# Minibinder substitutions against PqqD

A phenylalanine in a β-strand marks this site on coenzyme PQQ synthesis protein D (PqqD) from Thermobaculum terrenum. The binder, an 83-residue miniprotein, pairs with that strand and reaches the neighbouring helices and sheet.

Target sequence, possibly a single domain: MRLGRVLAVTPDAVPTRREGVSAHSLDEDLVLYPDGGDQAFLLNATAARVWQLLDGRTSLLAASTRIADEYGVDPDEALGDVLELAEYLRDAGLILTDGCVRGAEG

Starting binder: MSFKPFHIVPRKPDKKIIKLLKKLLKKLGKKPKKIIKSKGVVIEAYEVSDEEYEILLKVLGSSFFASRKGDFYRIIILRREKQ

Here is the predicted structure of the unmutated complex.
Amino acid sequence: MRLGRVLAVTPDAVPTRREGVSAHSLDEDLVLYPDGGDQAFLLNATAARVWQLLDGRTSLLAASTRIADEYGVDPDEALGDVLELAEYLRDAGLILTDGCVRGAEG
Amino acid sequence: MSFKPFHIVPRKPDKKIIKLLKKLLKKLGKKPKKIIKSKGVVIEAYEVSDEEYEILLKVLGSSFFASRKGDFYRIIILRREKQ
Repeated sequence: MRLGRVLAVTPDAVPTRREGVSAHSLDEDLVLYPDGGDQAFLLNATAARVWQLLDGRTSLLAASTRIADEYGVDPDEALGDVLELAEYLRDAGLILTDGCVRGAEG
Repeated sequence: MSFKPFHIVPRKPDKKIIKLLKKLLKKLGKKPKKIIKSKGVVIEAYEVSDEEYEILLKVLGSSFFASRKGDFYRIIILRREKQ
């Protein structure tokens, strides 16, 4: 059991969106509302794009590369920003990273 | 494009705050610009000026969803549908 330890989020991680998180597009923004939770999350356009990329088949490095290309930003800055967002999303319980995917372990 | 890199804001939907926010928006003459209903969730989006946003902030604090969209603020009311 891994209570109390936060695993590092690395560029080679391949996160998956947690089951039971509804997503609602509002123009370029996205609202995430976890089932059974009492918080909702408002993501701007760029954060929403990252959320869509975290499909269990895209590494954070690959996602950051796509972000850098799509938005015309420095790839090293994009990687740092994507890693920070992924840590937030993991800590908020919205994505699963290596070793914590519920569907993978039953 | 003048946007923040990644921005994510958590908010706890609160029926009392939503009710007060709707009253204030009505007094400001505002109607929803967009309404989305999906998976038992209703989202209403309003557009307010800087001055109108400051009024909402003064009364409600940071208790509601808001985001800057160029020359206006988008105010978002989020709730689950009653069964």

All structures and binding outcomes here are computed, not measured. Each mutant is built on and compared with the working design, the best so far. Substituted residues are always the binder's.

## Pro5 to Ala, Lys12 to Gly

Pro5 hydrogen-bonds through its backbone to target Asn44 and Thr46, and Lys12 rests against target Asp38. With both substitutions installed, the binder is predicted to be inferior. Ala5 loses those bonds, Gly12 makes no lasting contact, and the pose shifts, breaking binder His7's backbone pairing with target Asn44. Either substitution could loosen the strand.

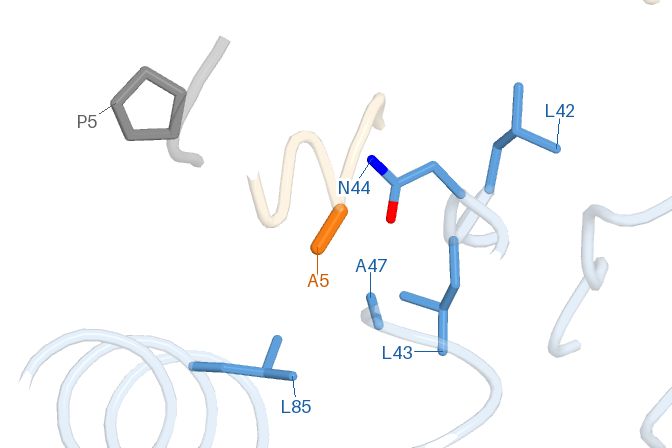
Pro5 to Ala near target Leu43 and Asn44, the old binder overlaid on the new pose, with the old side chain gray, the new orange and target residues blue. These views use one predicted model apiece and draw its polar contacts as dashes; the description keeps to bonds found in a majority of the models.

## Ile43 to Ala, Phe65 to Tyr

Ile43 touches target His24 and Val31, while Phe65 covers target Ala40 and Leu42. The binding prediction is much weaker, and no reliable pose emerges. Removing bulk or adding a hydroxyl may spoil the largely nonpolar contact with the sheet.

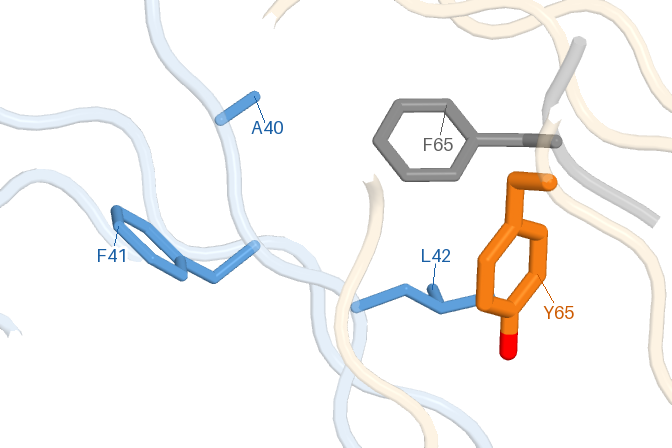
Phe65 to Tyr with target Ala40, Phe41 and Leu42.

## Phe3 to Thr, Pro13 to Ile

Phe3 lies against target Thr46 and Tyr71; Pro13 only grazes target Tyr33 and Asp38 through Ala40. Should both be substituted, recognition is expected to improve, so this becomes the working design. Thr3 meets target Val73. Ile13 settles onto the residues proline grazed and pairs its backbone with target Asp38. Unlike proline, it has an amide hydrogen to donate, which plausibly extends the strand pairing, though Thr3 may also contribute.

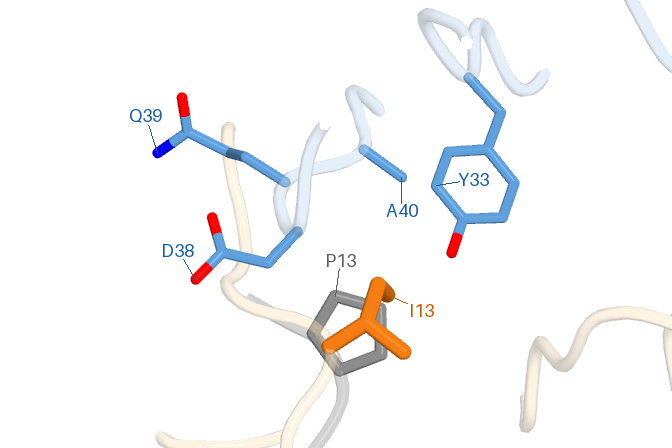
Pro13 to Ile with target Tyr33, Asp38, Gln39 and Ala40.

## Pro5 to Lys, Ile8 to Val

Pro5 bonds to target Asn44 and Thr46, and Ile8 sits among target Phe41, Leu43 and Tyr88. The pair is a predicted improvement and is carried forward. Both new residues keep these contacts, while binder Met1 gains target Leu85 and Tyr88, and Thr3 gains target Asp81. A better-seated N-terminus may explain the gain, whichever substitution causes it.

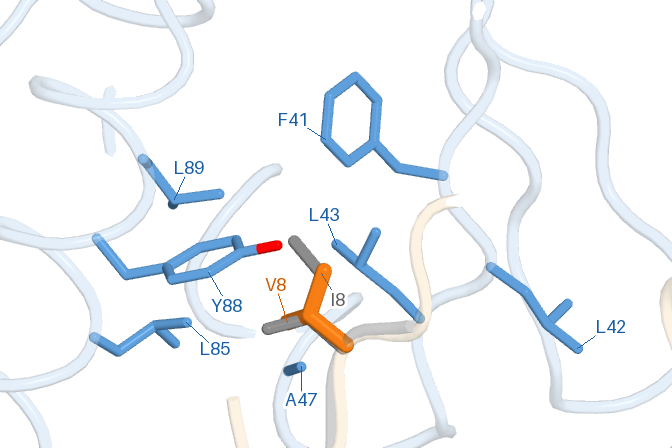
Ile8 to Val among target Phe41, Leu43 and Tyr88.

## Val8 to Met, Arg11 to Gln

Val8 occupies that hydrophobic pocket, and Arg11 pairs its backbone with target Ala40. With these substitutions, the modelled binder is far inferior. Gln11 keeps the pairing. Met8 reaches further, to target Leu85 and Leu89, but binder Met1 and Thr3 lose their helix contacts. Methionine may be too long here, and it favors strands less than valine does.

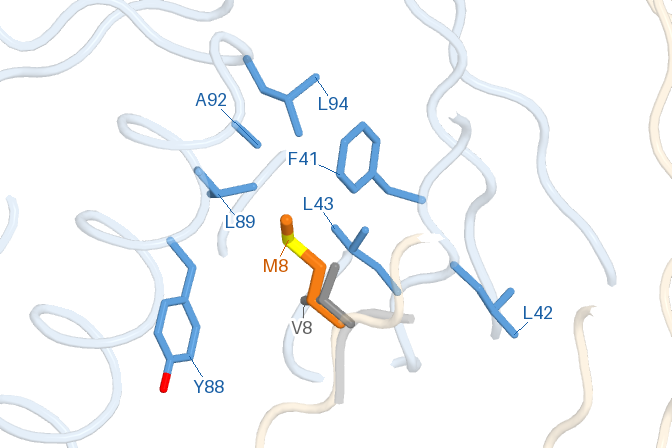
Val8 to Met among target Phe41, Leu43, Tyr88 and Leu89.

## Met1 to Leu, Lys69 to Tyr

Met1 touches target Leu85 and Tyr88; Lys69 forms salt bridges with target Glu28 and Asp29. Binding is predicted to weaken. Leu1 keeps methionine's contacts and adds target Glu84, whereas Tyr69 offers only a hydrogen bond to target Asp29. Losing a positive charge beside this acidic turn is the likelier cost.

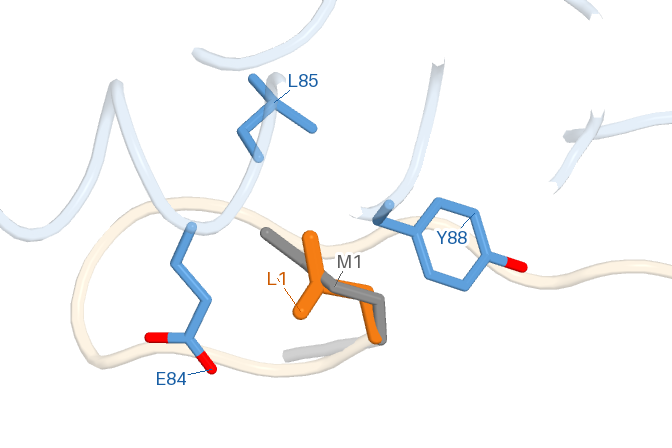
Met1 to Leu with target Glu84, Leu85 and Tyr88.

## Val8 to Ala, Ile13 to Phe

Val8 contacts target Phe41, Leu43 and Tyr88, and Ile13 spans target Tyr33 and Asp38 through Ala40. Should both change, computed recognition deteriorates sharply. Ala8 no longer reaches target Phe41. Phe13 keeps its backbone bond but nestles only against target Ala40, and the N-terminal helix contacts go. Both positions seem to fit less snugly.

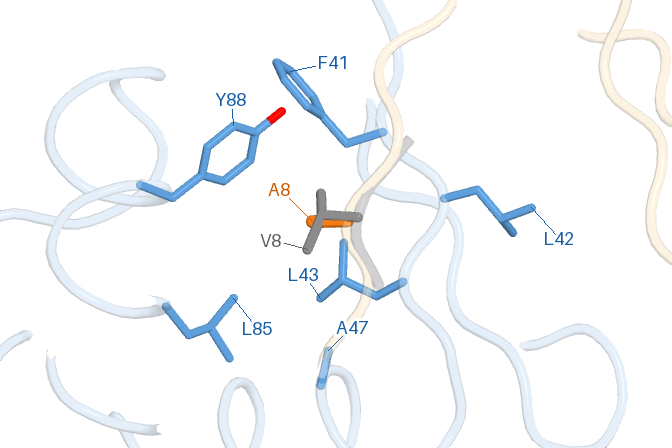
Val8 to Ala among target Phe41, Leu43 and Tyr88.

## Lys12 to Gly, Lys69 to Arg

Lys12 touches target Asp38, and Lys69 bridges to target Glu28 and Asp29. This mutant is a large predicted regression. Arg69 preserves the salt bridges, but Gly12 hardly meets the target and binder Pro10 loses target Gln39. Glycine's flexibility may fray the strand, which would fit the earlier Gly12 mutant too.

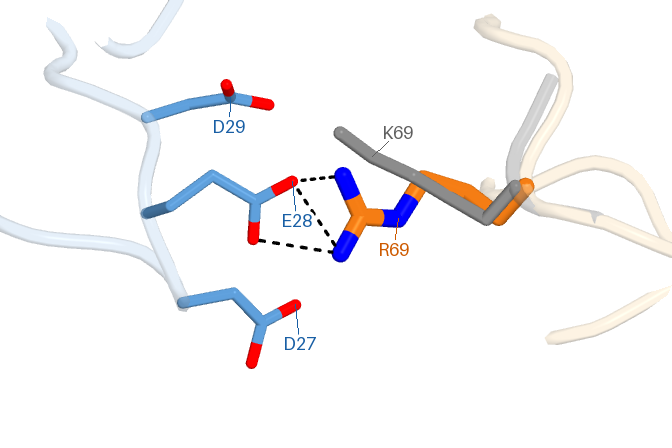
Lys69 to Arg with target Asp27, Glu28 and Asp29.

## Ile13 to Arg, Ala45 to Ser

Ile13 covers target Tyr33 and Asp38 through Ala40, and Ala45 touches target Leu26. With both replaced, the binder is expected to be much poorer. Arg13 keeps its backbone bond but gives up target Gln39 and Ala40, while Ser45 only brushes Leu26. Polar side chains probably suit these small nonpolar contacts badly.

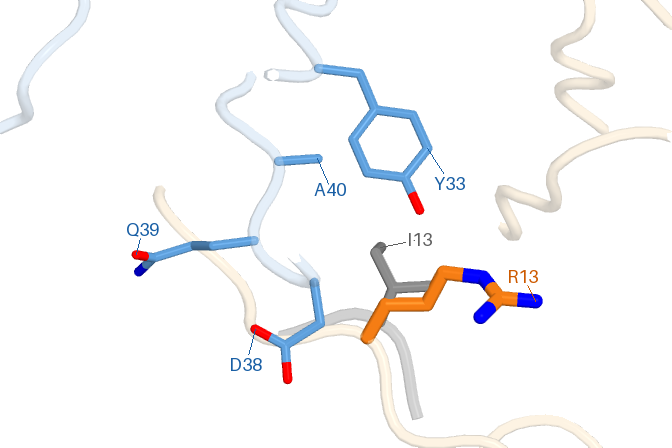
Ile13 to Arg with target Tyr33, Asp38, Gln39 and Ala40.

## Met1 to Phe, Leu78 to Tyr

Met1 lies on target Leu85 and Tyr88, and Leu78 on target Val31 and Tyr33. Predicted binding falls steeply. Phe1 adds target Glu84 and Tyr78 adds target His24 and Ala40, yet binder Val41 loses target Tyr33 and binder Arg74 loses target Leu26. The tyrosine ring may crowd its neighbours off the sheet.

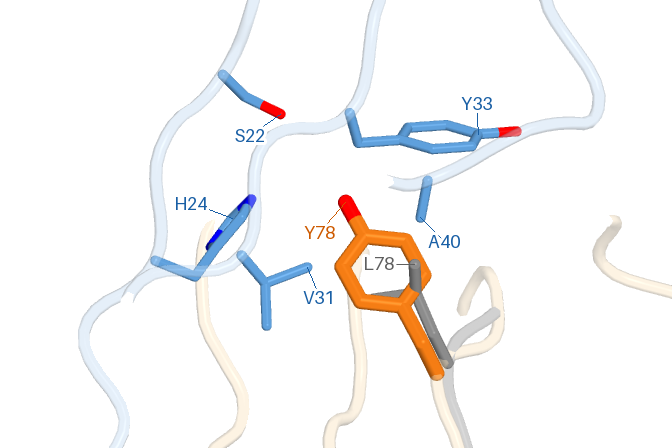
Leu78 to Tyr with target His24, Val31, Tyr33 and Ala40.

## Lys12 to Arg, Lys69 to Tyr

Lys12 meets target Asp38, while Lys69 pairs with target Glu28 and Asp29. Should these substitutions be made, modelled recognition declines. Arg12 retains its contact, but Tyr69 merely skims target Asp27, and the N-terminal helix contacts disappear. Both Tyr69 mutants lack the salt bridges, a plausible shared cause.

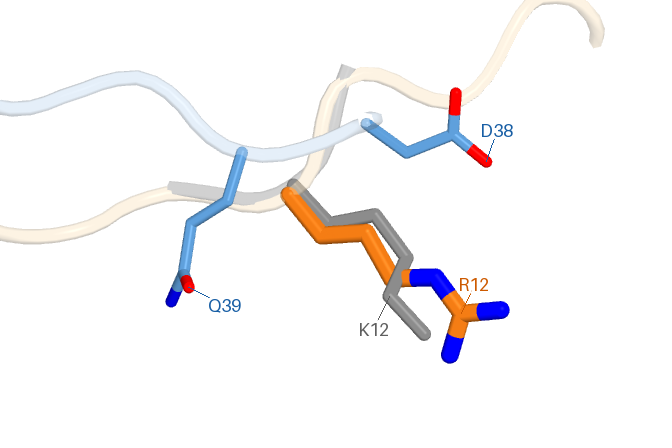
Lys12 to Arg with target Asp38 and Gln39.

## Met1 to Leu, Pro10 to Arg

Met1 contacts target Leu85 and Tyr88, and Pro10 contacts target Gln39 and Phe41. The result is a predicted improvement and becomes the working design. Leu1 again adds target Glu84; Arg10 keeps proline's partners. The contacts say little about why this helps, but Leu1's presence here strengthens the suspicion that Tyr69 caused their earlier joint loss.

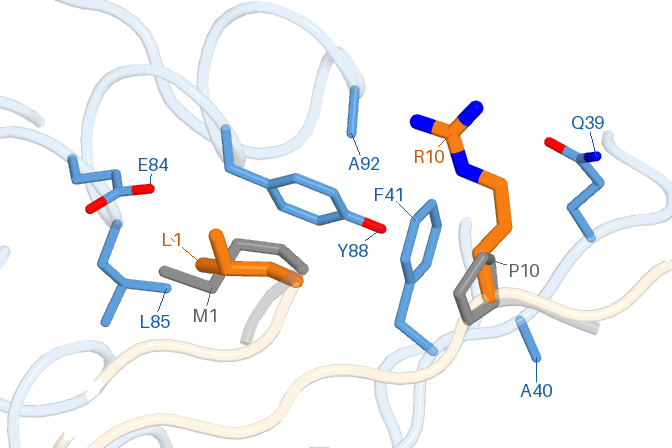
Pro10 to Arg and Met1 to Leu with target Gln39, Phe41, Glu84, Leu85 and Tyr88.

## Ile43 to Thr, Arg79 to Trp

Ile43 touches target His24 and Val31; Arg79 has only slight contact with target Tyr33. With both installed, the binder is predicted to be about equivalent, and the working design stays. Thr43 hydrogen-bonds to target His24 and trades Val31 for Leu26, while Trp79 remains peripheral. Threonine keeps isoleucine's β-branching, and its new bond may offset lost hydrophobic contact.

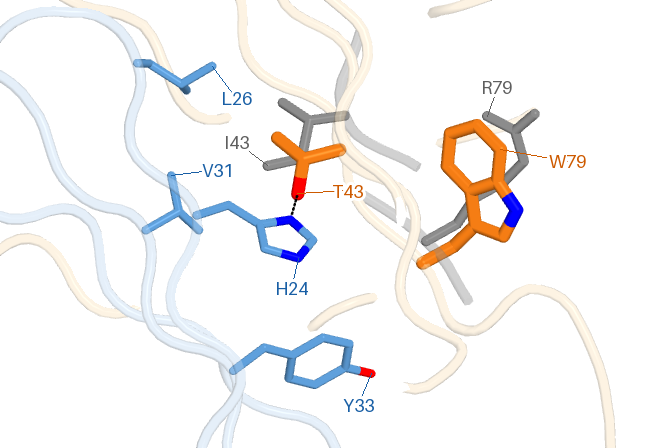
Ile43 to Thr and Arg79 to Trp with target His24, Leu26, Val31 and Tyr33.

## Phe6 to Trp, Lys39 to Arg

Phe6 sits between helices, against target Thr46, Ala47, Val50, Asp81, Val82 and Leu85. Lys39 touches target His24. Computed binding is essentially unchanged, so neither substitution is kept. Trp6 leaves target Val50 and Val82 for Glu84 and Tyr88 and hydrogen-bonds to the Asp81 backbone. Binder Leu1 loses its helix contacts and Arg39 drifts from target His24, so gains and losses may cancel.

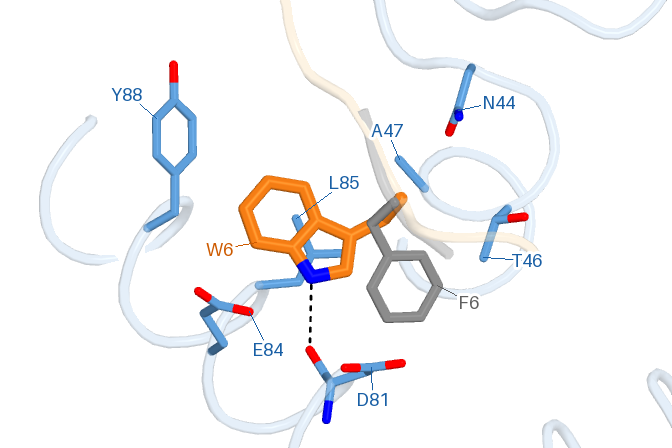
Phe6 to Trp among target Thr46, Ala47, Asp81, Leu85 and Tyr88.

## Ile76 to Val, Leu78 to Arg

Ile76 covers target Leu26 and Leu42, and Leu78 covers target Val31, Tyr33 and Ala40. Should both be replaced, recognition is expected to deteriorate greatly. The complex cannot be placed with confidence. Burying arginine's charge in this hydrophobic patch is a likely cause, perhaps compounded by the shorter valine.

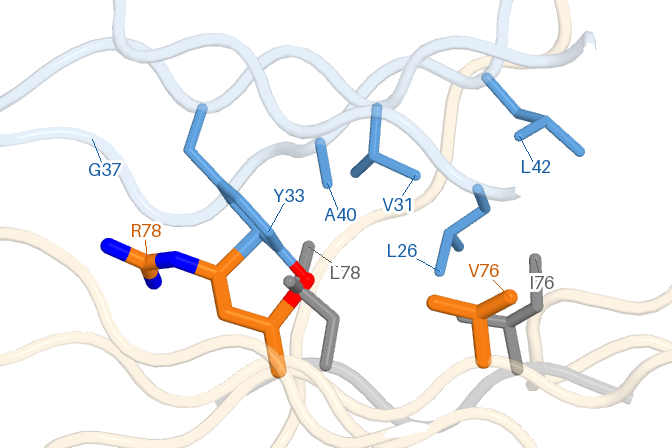
Leu78 to Arg and Ile76 to Val with target Leu26, Val31, Tyr33 and Leu42.

## Arg79 to Ile, Arg80 to Ile

Arg79 grazes target Tyr33. Arg80 lies against that ring, bonds to the target Pro34 backbone and forms a salt bridge with target Asp35. The prediction shows no clear change, and the working design stands. Ile79 makes no lasting contact and Ile80 keeps only target Tyr33. The lost polar bonds may be worth little because water competes for them.

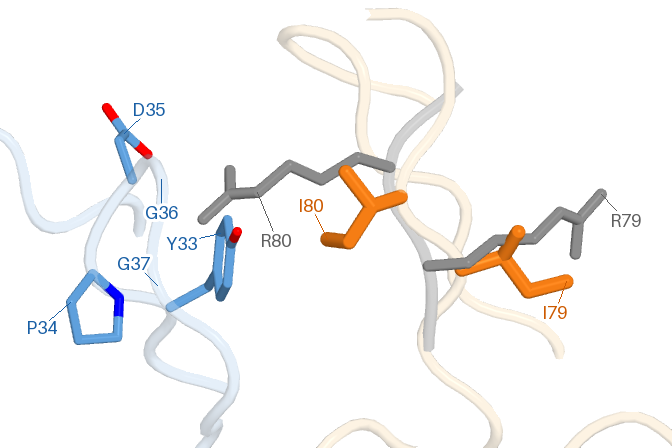
Arg80 to Ile and Arg79 to Ile with target Tyr33, Pro34 and Asp35.

## Arg10 to Pro, Ser67 to Arg

Arg10 contacts target Gln39 and Phe41, while Ser67 just reaches target Asp29. With these substitutions, the modelled binder is roughly equivalent and is not adopted. Pro10 keeps the same partners, and Arg67 gains a salt bridge to target Asp29 and contact with Leu42 and Asn44. Either both matter little, or Arg67 compensates for losing Arg10.

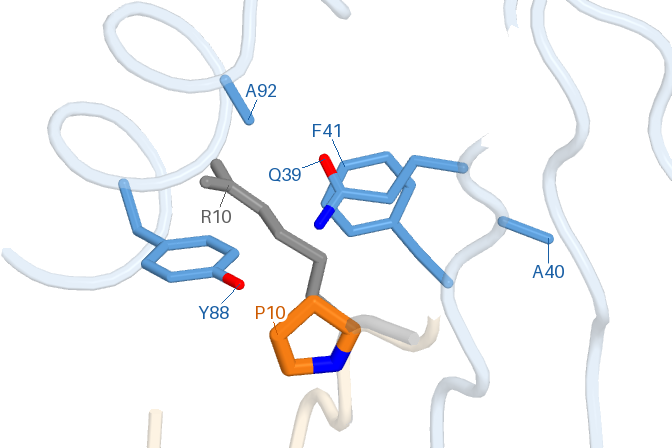
Arg10 to Pro with target Gln39 and Phe41.

## Lys34 to Asn, Leu78 to Met

Lys34 forms a salt bridge with target Asp27, and Leu78 touches target Val31, Tyr33 and Ala40. Predicted binding holds about level, leaving the working design in place. Asn34 loses the bridge, which seems dispensable. Met78 contacts target Val31 and Leu42; being flexible and nonpolar, it probably adapts where tyrosine and arginine cannot.

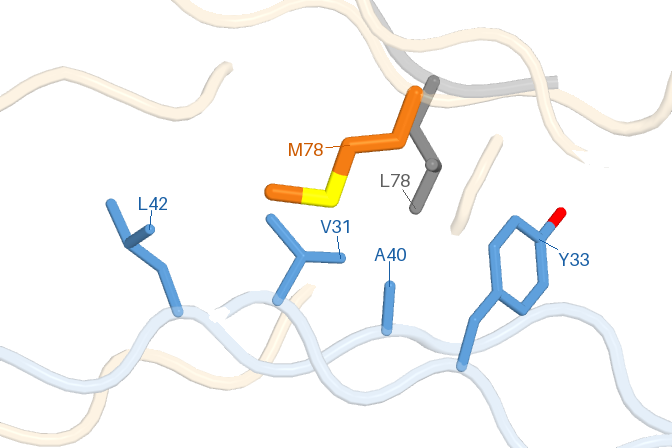
Leu78 to Met with target Val31, Tyr33, Ala40 and Leu42.

## What the predictions favor

The best design carries Leu1, Thr3, Lys5, Val8, Arg10 and Ile13. It has a confidently modelled interface and is predicted to bind far better than the start.

Final binder: LSTKKFHVVRRKIDKKIIKLLKKLLKKLGKKPKKIIKSKGVVIEAYEVSDEEYEILLKVLGSSFFASRKGDFYRIIILRREKQ

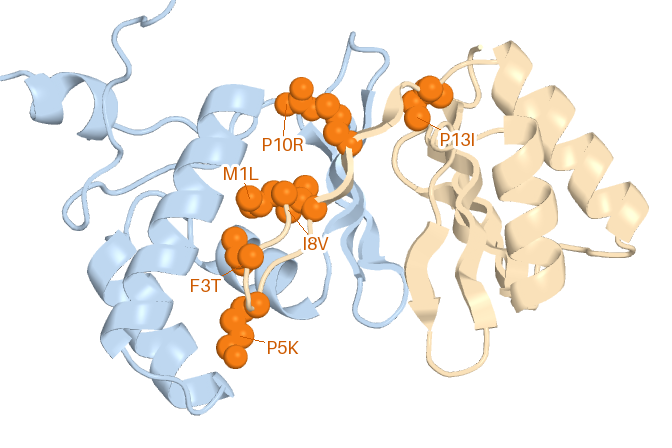
The final complex, target pale blue and binder pale orange, with side chains that differ from the start as orange spheres.

Substitutions come in pairs, so individual preferences are inferences. The predictions favor backbone pairing from binder His7, Val9, Arg11 and Ile13 to target Asn44, Leu42, Ala40 and Asp38. Along that stretch, they favor an aromatic at position 6 between the helices, valine at 8 beside target Phe41, and isoleucine at 13. Leu1 adds hydrophobic contact with target Leu85 and Tyr88.

Over the target's sheet, they favor nonpolar residues at binder positions 45, 65, 76 and 78, a β-branched one at 43, and lysine at 69 facing target Glu28 and Asp29. The charges at binder positions 34, 79 and 80 look optional.

The choices to avoid, all seen in mutants with weaker predicted binding, are alanine or methionine at 8, glycine at 12, phenylalanine or arginine at 13, tyrosine at 69, and tyrosine or arginine at 78.